Mutating a nanobody against a bacterial tartrate dehydratase beta subunit/class I fumarate hydratase

Our target is a bacterial tartrate dehydratase beta subunit/class I fumarate hydratase, or possibly one domain of it: MTEQRRLSLPLNRDELKTLAMGDACLLTGTMYMLRDAGHIRLLAELHEQGSLPYGLDGQAIFYAGPTPPSAGRPFGAVGPTTASRMDFAAPELYHAGIAATLGKGVRSDEVRQACIDTGSVYFVTTGGAAALLAKCVTSGEVVAYDDLGTEALRRIEVVDFPAFVGIDTAGACIYD

Our starting binder is a nanobody of 112 residues: EVQLVESGGGLVQAGGSLRLSCVASGIISGVYFMAWYRQPPGNERDWVATILFDMTDYADSVKGRFTVSRDNAKNTLYLQMNSLEPEDTATYYCWDEIREIWGQGTLVTVSS

Co-folded model of the target and the binder:
């Protein structure tokens, strides 16, 4: 029987080490949304300046794009996209200092190894609950790549945002 | 091995109620992120309800009549079905949203 864990973002490395594959978590604080095209931009900037821009060091990236505002909320829905589409970028981003990613589905062996190497995690959530996830988002703003529209880099504030540990810092994976 | 086993189906008269259960075994994360689907005879499987921690969502056709809930101490998901209509006749399945696993199904037949 796994009890839920209430966690404050950003998670530090000591907290990350306490997470185990399958843990059910409620996340509160700041995280970032970024999708496919935004990752291409972020990698280019990382390569040019040698470090994560926009205050992303130690932060979490949620692989999602928003829908228009609804019902007084900043987004009508926020559904994760297939996480493996970001596997081209994720190992390098983890090694540069990203502490967690959130998405749906399986990840590559390289992502699992990056989680081990850096003491980082991958959280799983689902697109089937996109409207429910939107209720957990209290604010959002574009911080970079505004020309990419829904794939722009966004900083969001969340309260009790549900996420499940898909890969822990020891490399244990919920899909194995 | 992870398994989901539904129960509580049966024959009921229109206007009646049933409570379905889905017992999860081998699931490490509990029943925090689960859904109910139903498959009417000769039709595709339709979404009924989702529970994600304490948040719930329902298909329009069942809203106000059906309530999803869970008991994590028992690894059990419930679907309380009230004011049943013949159109609710279907095989009901629970679904683990994280592991993408279906249960075996339990048949509900609503007679007029």
């Amino acid at each position: 029987m796994t009890e839920q864990r209430r966690l404050s973002l950003p998670l530090n490395r000591d907290e990350l080490k306490t997470l185990a594959m399958g843990d059910a978590c409620l996340l509160t604080g700041t995280m970032y949304m970024l999708r496919d095209a935004g990752h291409i931009r972020l990698l280019a900037e990382l390569h040019e300046q040698g470090s994560l821009p926009y205050g992303l060091d130690g932060q979490a990236i949620f692989y999602a794009g928003p829908t228009p505002p609804s019902a007084g909320r900043p987004f009508g829905a926020v559904g994760p996209t297939t996480a493996s589409r970001m596997d081209f970028a994720a190992p390098e981003l983890y090694h540069a200092g990203i502490a967690a990613t959130l998405g749906k589905g399986v990840r590559s062996d390289e992502v699992r190894q990056a989680c081990i190497d850096t003491g980082s995690v991958y959280f799983v959530t689902t697109g089937g609950a996109a409207a429910l996830l939107a209720k957990c988002v209290t604010s959002g703003e574009v911080v970079a790549y505004d020309d990419l529209g829904t794939e722009a880099l966004r900083r969001i504030e969340v309260v009790d945002f549900p996420a499940f540990v898909g890969i822990d810092t020891a490399g244990a994976c919920i899909y194995d | 091995e992870v398994q989901l086993v539904e129960s509580g189906g049966g024959l009921v008269q229109a206007g009646g109620s049933l409570r379905l259960s889905c017992v999860a075994s081998g699931i490490i994360s509990g029943v925090y992120f689960m859904a109910w689907y139903r498959q009417p005879p000769g039709n595709e499987r339709d979404w009924v309800a989702t529970i994600l921690f304490d948040m719930t969502d329902y298909a329009d056709s069942v809203k106000g009549r059906f309530t999803v809930s869970r008991d994590n101490a028992k690894n059990t998901l419930y679907l309380q079905m009230n004011s049943l209509e013949p159109e609710d006749t279907a095989t009901y399945y629970c679904w683990d949203e994280i592991r993408e696993i279906w249960g075996q199904g339990t048949l509900v037949t609503v007679s007029s």

Let's look at the site. The target's strands present a largely hydrophobic surface that includes Ala24, Leu26, Val124, Pro162 and Phe164. Around it lie the N-terminal residues, loops carrying Met21, Thr126 and Ile174, and a helical stretch with Leu132 and Cys136. All three of the nanobody's binding loops, the CDRs, reach this site.

Every structure and binding outcome here comes from prediction, and none is measured. Numbering runs sequentially along each chain, without an antibody scheme. Mutations are always in the binder, and the residues they contact are the target's. Each variant is built on and compared with the best design so far, which we call the baseline.

1. We begin in CDR1 with p.Tyr32Asp. The tyrosine hydrogen-bonds to the backbone of target Thr2 and Gln4 and rests against both, as well as Ala24 and Phe164. The mutation is likely a setback. Aspartate keeps only Phe164, and although binder Glu97 gains a hydrogen bond to target Thr126, several other contacts disappear. A short, charged side chain probably cannot cover the surface that a ring does.

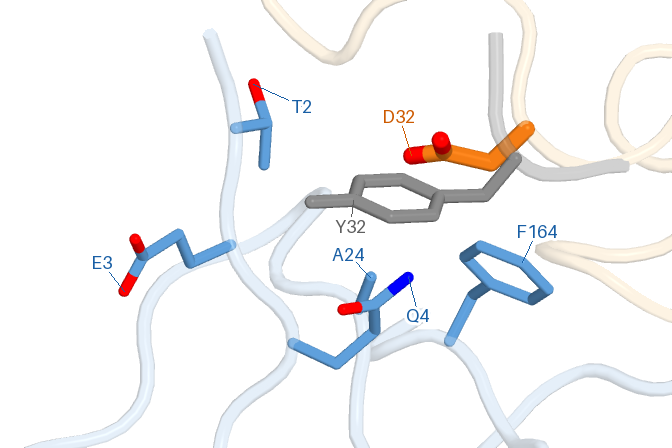
Here is p.Tyr32Asp near target Thr2, Gln4, Ala24 and Phe164, with the old side chain gray, the new one orange and target residues blue. Only one of the repeated predictions is pictured each time, with dashes for its possible hydrogen bonds; the discussion ignores those that don't recur across predictions.

2. In CDR2, p.Phe53Leu replaces a ring lying across target Gln4, Ala24, Cys25, Leu26, Pro162 and Phe164. It has no appreciable effect on predicted binding, so we keep phenylalanine. Leucine holds on to Gln4, Leu26 and Pro162, which suggests that a smaller hydrophobic residue suffices.

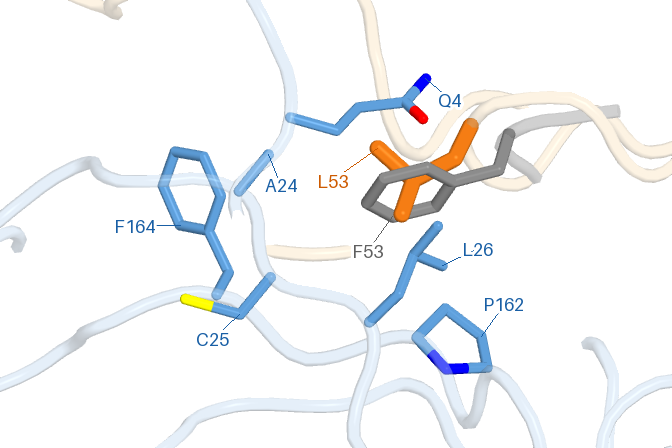
We see p.Phe53Leu beside target Gln4, Leu26, Pro162 and Phe164.

3. Also in CDR2, p.Thr50Val swaps a hydroxyl for a methyl on a residue that just grazes target Leu132. Judged against the baseline, it confers no expected change in binding, and we set it aside. Valine reaches target Ala129, but binder Phe33 loses that contact and binder Tyr32 loses its hydrogen bonds. Gains and losses may cancel.

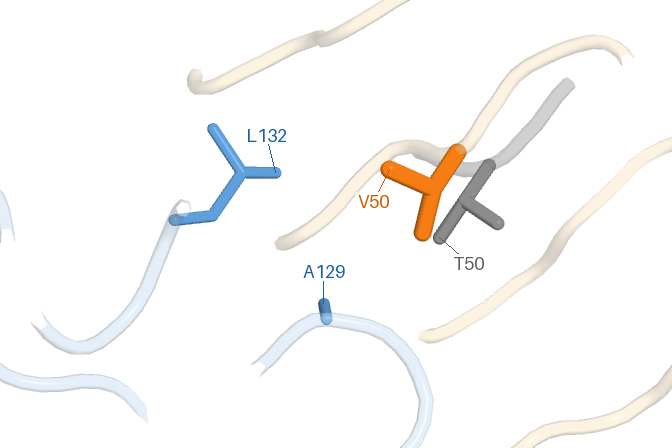
This is p.Thr50Val with target Ala129 and Leu132.

4. Now we combine p.Ser29Asn, p.Phe33Tyr and p.Leu52Gly. In CDR1, Ser29 touches target Gly22 and Phe33 meets Thr126, Ala129 and Phe164; in CDR2, Leu52 meets Leu132, Pro162 and Phe164. If these mutations are introduced, binding is predicted to weaken greatly. The binder can no longer be placed reliably, leaving no contacts to read. Removing a central leucine side chain is a plausible cause, but we cannot separate the three.

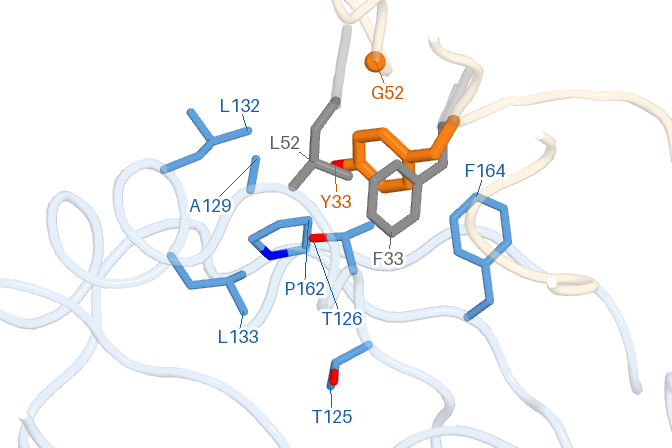
We see p.Phe33Tyr and p.Leu52Gly among target Thr126, Leu132, Pro162 and Phe164.

5. Next come p.Tyr32Trp and p.Phe53Met. The tyrosine bonds to the target's N-terminal backbone, and the phenylalanine covers the strands around Leu26 and Pro162. The predicted effect on affinity is beneficial, and this becomes our baseline. Tryptophan lies along Thr2, Glu3, Gln4 and Ala24, while methionine contacts Gln4, Ala24, Leu26 and Pro162. Hydrogen bonds also form from binder Glu97 to target Thr126 and from the binder's Ile98 backbone to target Tyr175. A broad ring and a flexible chain may fit better together, though neither earns separate credit.

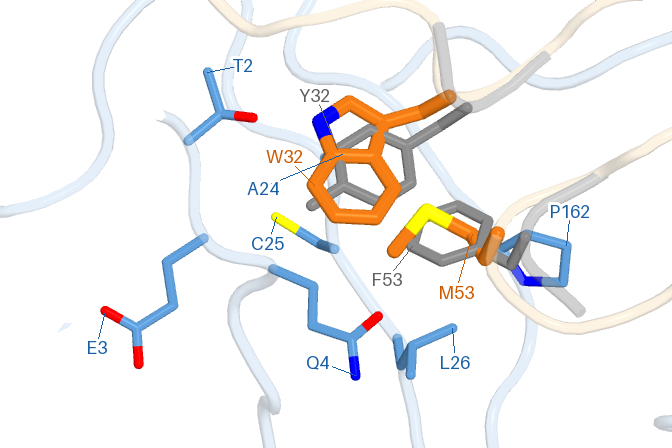
Here are p.Tyr32Trp and p.Phe53Met with target Thr2, Gln4, Ala24, Leu26 and Pro162.

6. With p.Trp32Phe, we shrink the ring that spans target Thr2, Glu3, Gln4 and Ala24. After this mutation, the binder is expected to match the baseline in affinity, so tryptophan stays. Phenylalanine retains Thr2 and Ala24, and binder Ile98 loses its backbone hydrogen bond. Having an aromatic face here seems to matter more than its size.

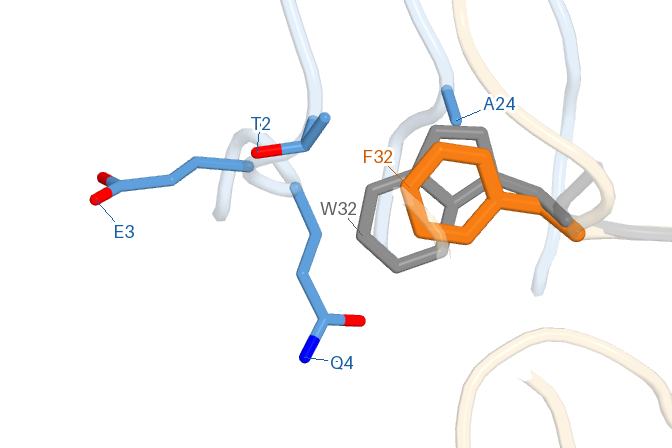
This is p.Trp32Phe beside target Thr2, Glu3, Gln4 and Ala24.

7. In CDR2, p.Thr56Asn alters a residue that only brushes target Leu132. It is likely a wash, and the baseline stands. Asparagine makes the same marginal contact, so the position probably contributes little with either polar residue.

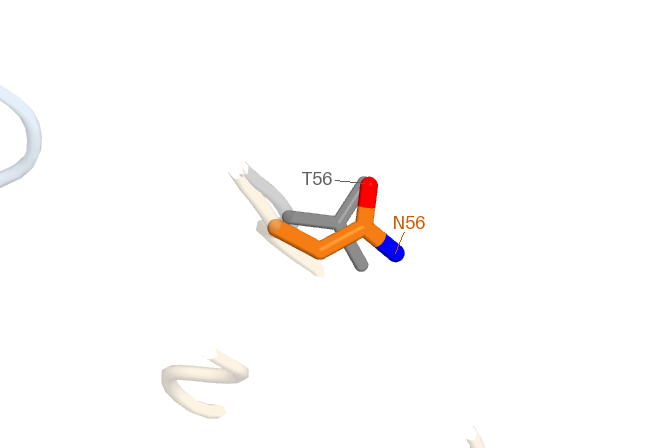
We see p.Thr56Asn, with no target residue near enough to draw.

8. Back in CDR1, p.Ser29Pro replaces a serine that, in this baseline, hydrogen-bonds to the backbone of target Gly22. The mutation weakens predicted binding. Proline loses that bond and makes only glancing contact with Met1. It offers no hydrogen-bond donor, and its ring may also constrain the loop unfavorably.

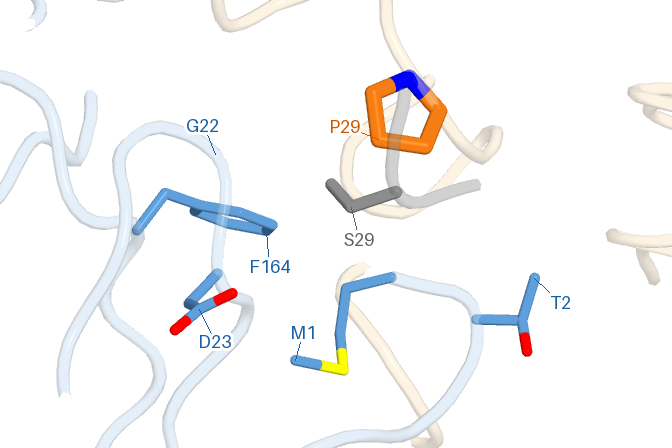
Here is p.Ser29Pro near target Met1, Gly22 and Phe164.

9. We move to CDR3 for p.Ile98Phe. Isoleucine sits against target Val124, Thr125 and Phe164, with its backbone bonded to Tyr175. Judged against the baseline, the mutation confers greatly diminished binding in the model. The ring touches Val124 and Ile174, giving up Thr125, Phe164 and the backbone bond. Binder Glu97 loses its hydrogen bond too, and binder Arg99 leaves Ile174. The extra bulk probably displaces the loop.

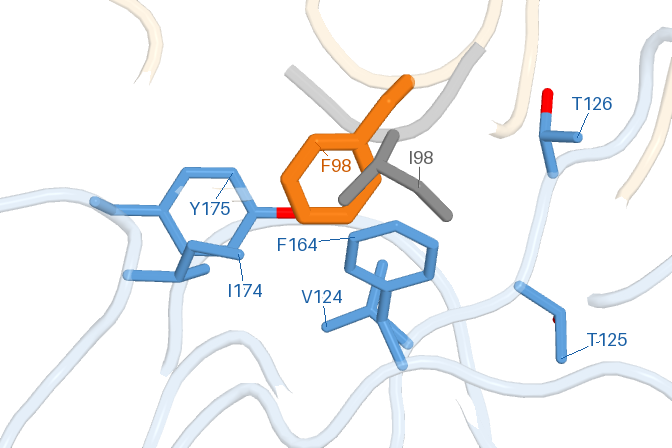
This is p.Ile98Phe among target Val124, Thr125, Phe164, Ile174 and Tyr175.

10. Consider p.Gly30Thr, p.Phe33Trp and p.Leu52Trp together. Gly30 has no consistent partner, Phe33 now rests on target Pro162, Ala163 and Phe164, and Leu52 on Thr126, Leu132 and Pro162. If these go in, we expect binding to weaken sharply. Thr30 stays unengaged and both tryptophans find contacts, including Pro162, but binder Met55 loses target Leu132, Cys136 and Pro162. Two large rings may crowd the center, although no mutation is isolated here.

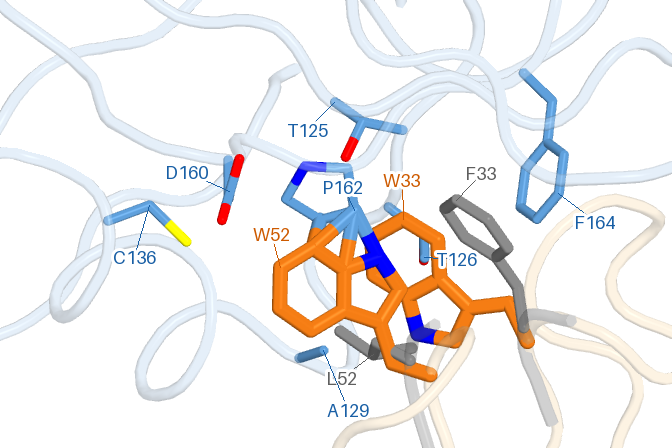
We see p.Phe33Trp and p.Leu52Trp with target Thr126, Cys136, Pro162 and Phe164.

11. With p.Ser29His, we again replace the serine bonded to the backbone of target Gly22. The computed effect on affinity is beneficial, and histidine joins the baseline. It lies against Met21, Gly22, Phe164 and Ile174. Its ring apparently bridges enough nonpolar surface to outweigh the lost hydrogen bond.

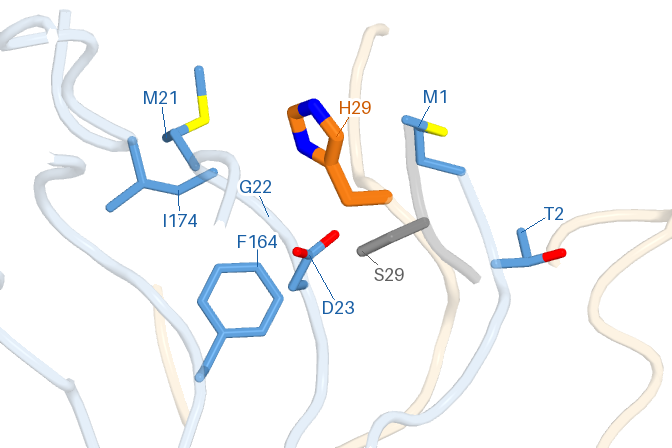
Here is p.Ser29His with target Met21, Gly22, Phe164 and Ile174.

12. In CDR1, we pair p.Ile28Pro with p.His29Thr. Ile28 skims target Phe164, while His29 has the contacts we just saw. After these mutations, the binder shows a predicted loss in affinity relative to the baseline. Proline scarcely reaches Met1, and threonine keeps Gly22 and Phe164 but not Met21 or Ile174. The cost could come from reduced coverage, a stiffer loop or both.

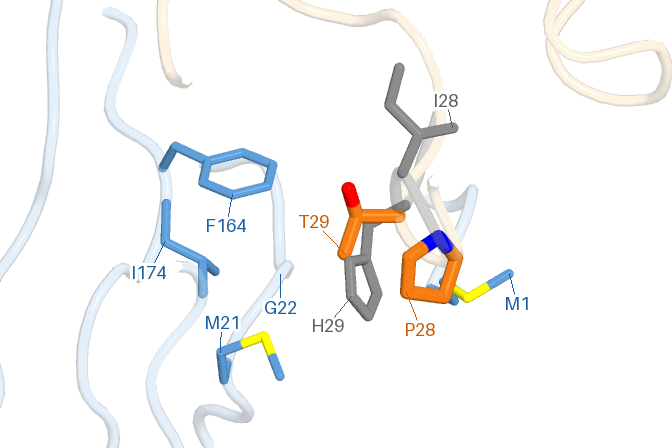
These are p.Ile28Pro and p.His29Thr near target Met1, Met21, Gly22 and Phe164.

13. In CDR3, p.Glu97Leu replaces a glutamate that touches and hydrogen-bonds to target Thr126. It is likely a setback. Leucine bonds to Thr126 through its own backbone and adds contact with Gly128, and binder Arg99 gains a bond to the target's Ile174 backbone. These local contacts do not explain the result. The cost may lie elsewhere, since binder His29 loses target Met21 and Gly22, and binder Met53 loses Gln4.

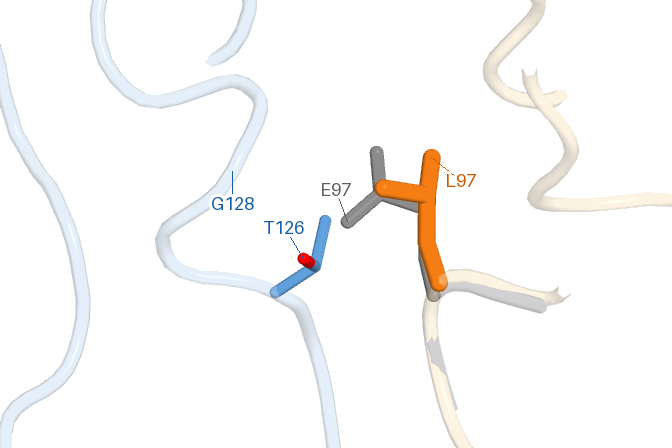
We see p.Glu97Leu beside target Thr126 and Gly128.

14. In CDR2, p.Asp54Glu lengthens an acidic side chain that hardly meets target Gln4. It has essentially no effect on modelled binding, and we keep aspartate. Glutamate is just as marginal, so the extra reach seems to buy nothing.

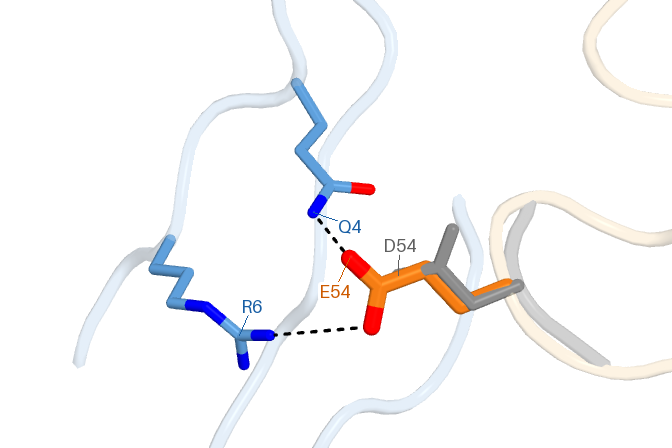
This is p.Asp54Glu near target Gln4 and Arg6.

15. Now take p.Gly30Ile, p.Met53Ile and p.Ile98Val. Gly30 grazes target Thr2; Met53 covers Gln4, Ala24, Cys25, Leu26 and Pro162; Ile98 meets Val124 and Phe164 and bonds to Tyr175. Judged against the baseline, the set confers diminished predicted binding. Ile30 finds no lasting contact, Ile53 drops Cys25, and Val98 keeps only Phe164. Binder His29 also loses Met21 and Phe164. Thinner packing may be responsible, but we cannot assign it to one mutation.

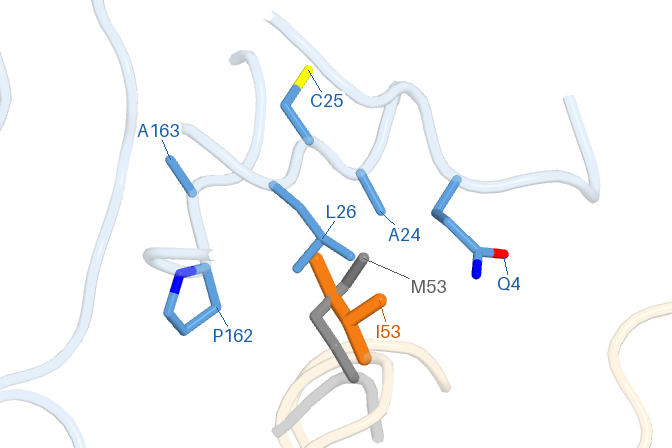
Here is p.Met53Ile with target Gln4, Ala24, Cys25, Leu26 and Pro162.

16. This variant carries p.Phe33Tyr, p.Glu97Arg and p.Ile98Trp. Phe33 lies on target Pro162, Ala163 and Phe164, Glu97 bonds to Thr126, and Ile98 sits against Val124 and Phe164. If all three are introduced, binding is expected to weaken severely. Tyrosine shifts to Thr126 and bonds to the backbone of Gly127 and Ala129, arginine makes little contact, and tryptophan settles on Thr126 and Ile174. Binder positions 29, 33 and 98 all leave Phe164, and the new bonds presumably cannot compensate.

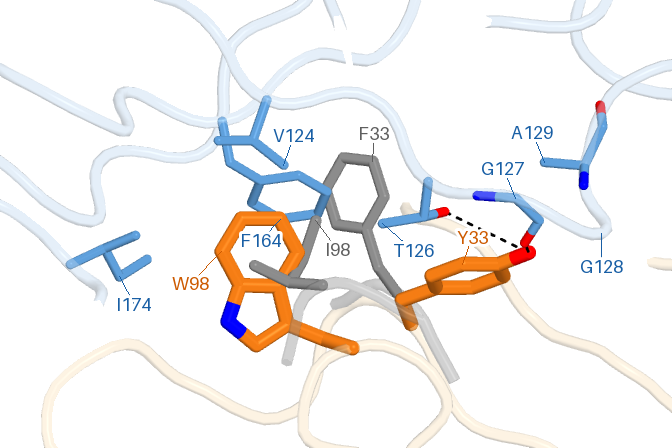
We see p.Phe33Tyr and p.Ile98Trp among target Thr126, Gly127, Ala129, Phe164 and Ile174.

17. We turn to p.Met53Ile, p.Met55Tyr and p.Arg99Leu. Met53 covers the target strands around Cys25, Met55 in CDR2 contacts Leu132, Cys136 and Pro162, and Arg99 in CDR3 leans on Ile174. After these mutations, we predict a loss in affinity relative to the baseline. Tyrosine keeps methionine's partners and adds a bond to the backbone of target Asp160. However, Ile53 drops Cys25, Leu99 nearly loses Ile174, and binder Asp57 leaves Leu132. Together, those losses may outweigh the gain.

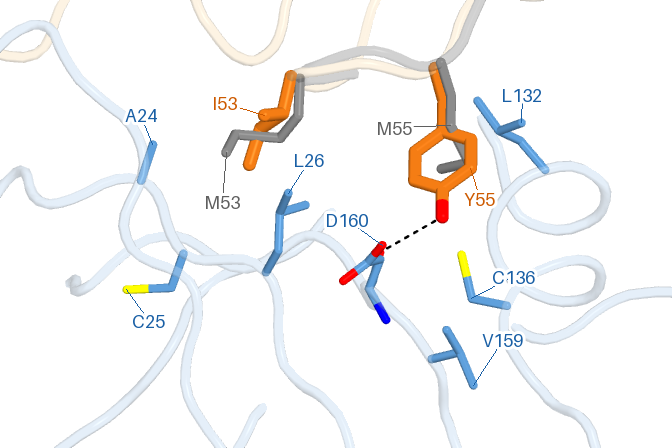
These are p.Met53Ile and p.Met55Tyr with target Cys25, Leu26, Leu132, Cys136 and Asp160.

18. Here we combine p.His29Thr, p.Glu97Leu and p.Arg99Phe. His29 spans target Met21, Gly22, Phe164 and Ile174, Glu97 bonds to Thr126, and Arg99 touches Ile174. The expected effect on affinity is beneficial, and all three enter the baseline. Threonine keeps Phe164, leucine contacts Thr126 and Gly128 with a backbone bond to Thr126, and phenylalanine covers Ile174 and Tyr175. Binder Ile28 picks up target Met21 and Ile174, and binder Trp32 bonds to the Met1 backbone, though binder Ile98 loses its bond. Crediting the new ring is tempting, because the other two mutations appear in variants that fare worse. It is never tested alone, however, so the gain belongs to the combination.

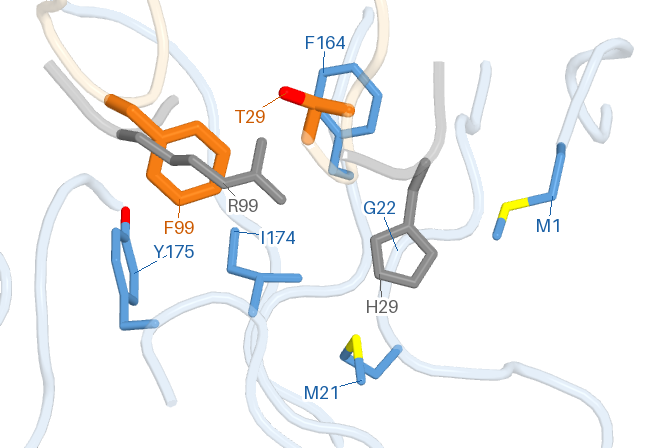
Here are p.His29Thr and p.Arg99Phe near target Met21, Phe164, Ile174 and Tyr175.

That variant is our best overall, with a confidently modelled interface and far better predicted binding than the start. It carries p.Ser29Thr, p.Tyr32Trp, p.Phe53Met, p.Glu97Leu and p.Arg99Phe: EVQLVESGGGLVQAGGSLRLSCVASGIITGVWFMAWYRQPPGNERDWVATILMDMTDYADSVKGRFTVSRDNAKNTLYLQMNSLEPEDTATYYCWDLIFEIWGQGTLVTVSS

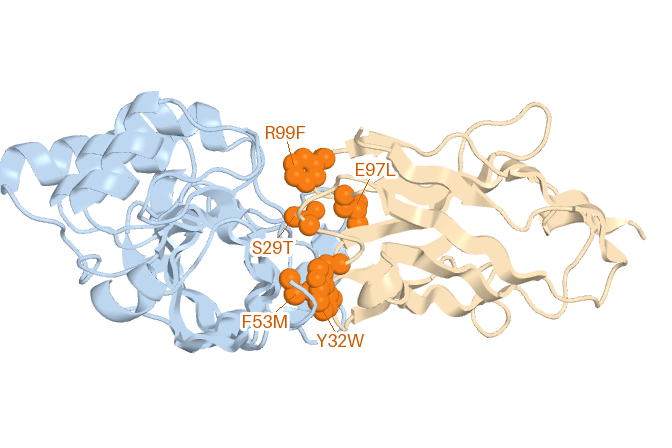
The whole final complex shows the target in pale blue, the binder in pale orange and the side chains that differ from the start as orange spheres.

So what does this target want? The predictions favor well-fitted hydrophobic coverage around its Pro162 and Phe164. Binder Phe33, Leu52 and Ile98 form that center and are best left alone: phenylalanine at 98 is very costly by itself, and every combination altering one of them fares worse. Beside them, binder position 53 suits a hydrophobic chain such as methionine, and Met55 reaches the target's Leu132 and Cys136.

Toward the edges, the predictions favor an aromatic ring at binder position 32, against the target's N terminus. Positions 29, 97 and 99 should be chosen together. Histidine at 29 works with Glu97 and Arg99, but the preferred set is Thr29, Leu97 and Phe99, with binder Ile28 covering target Met21 and Phe99 covering Ile174 and Tyr175. The conservative swaps at binder positions 50, 54 and 56 offer little.

The predictions steer us away from aspartate at 32, proline at 29, leucine at 97 on its own, and oversized rings in the center. They also suggest that a new hydrogen bond is a poor trade for lost hydrophobic packing.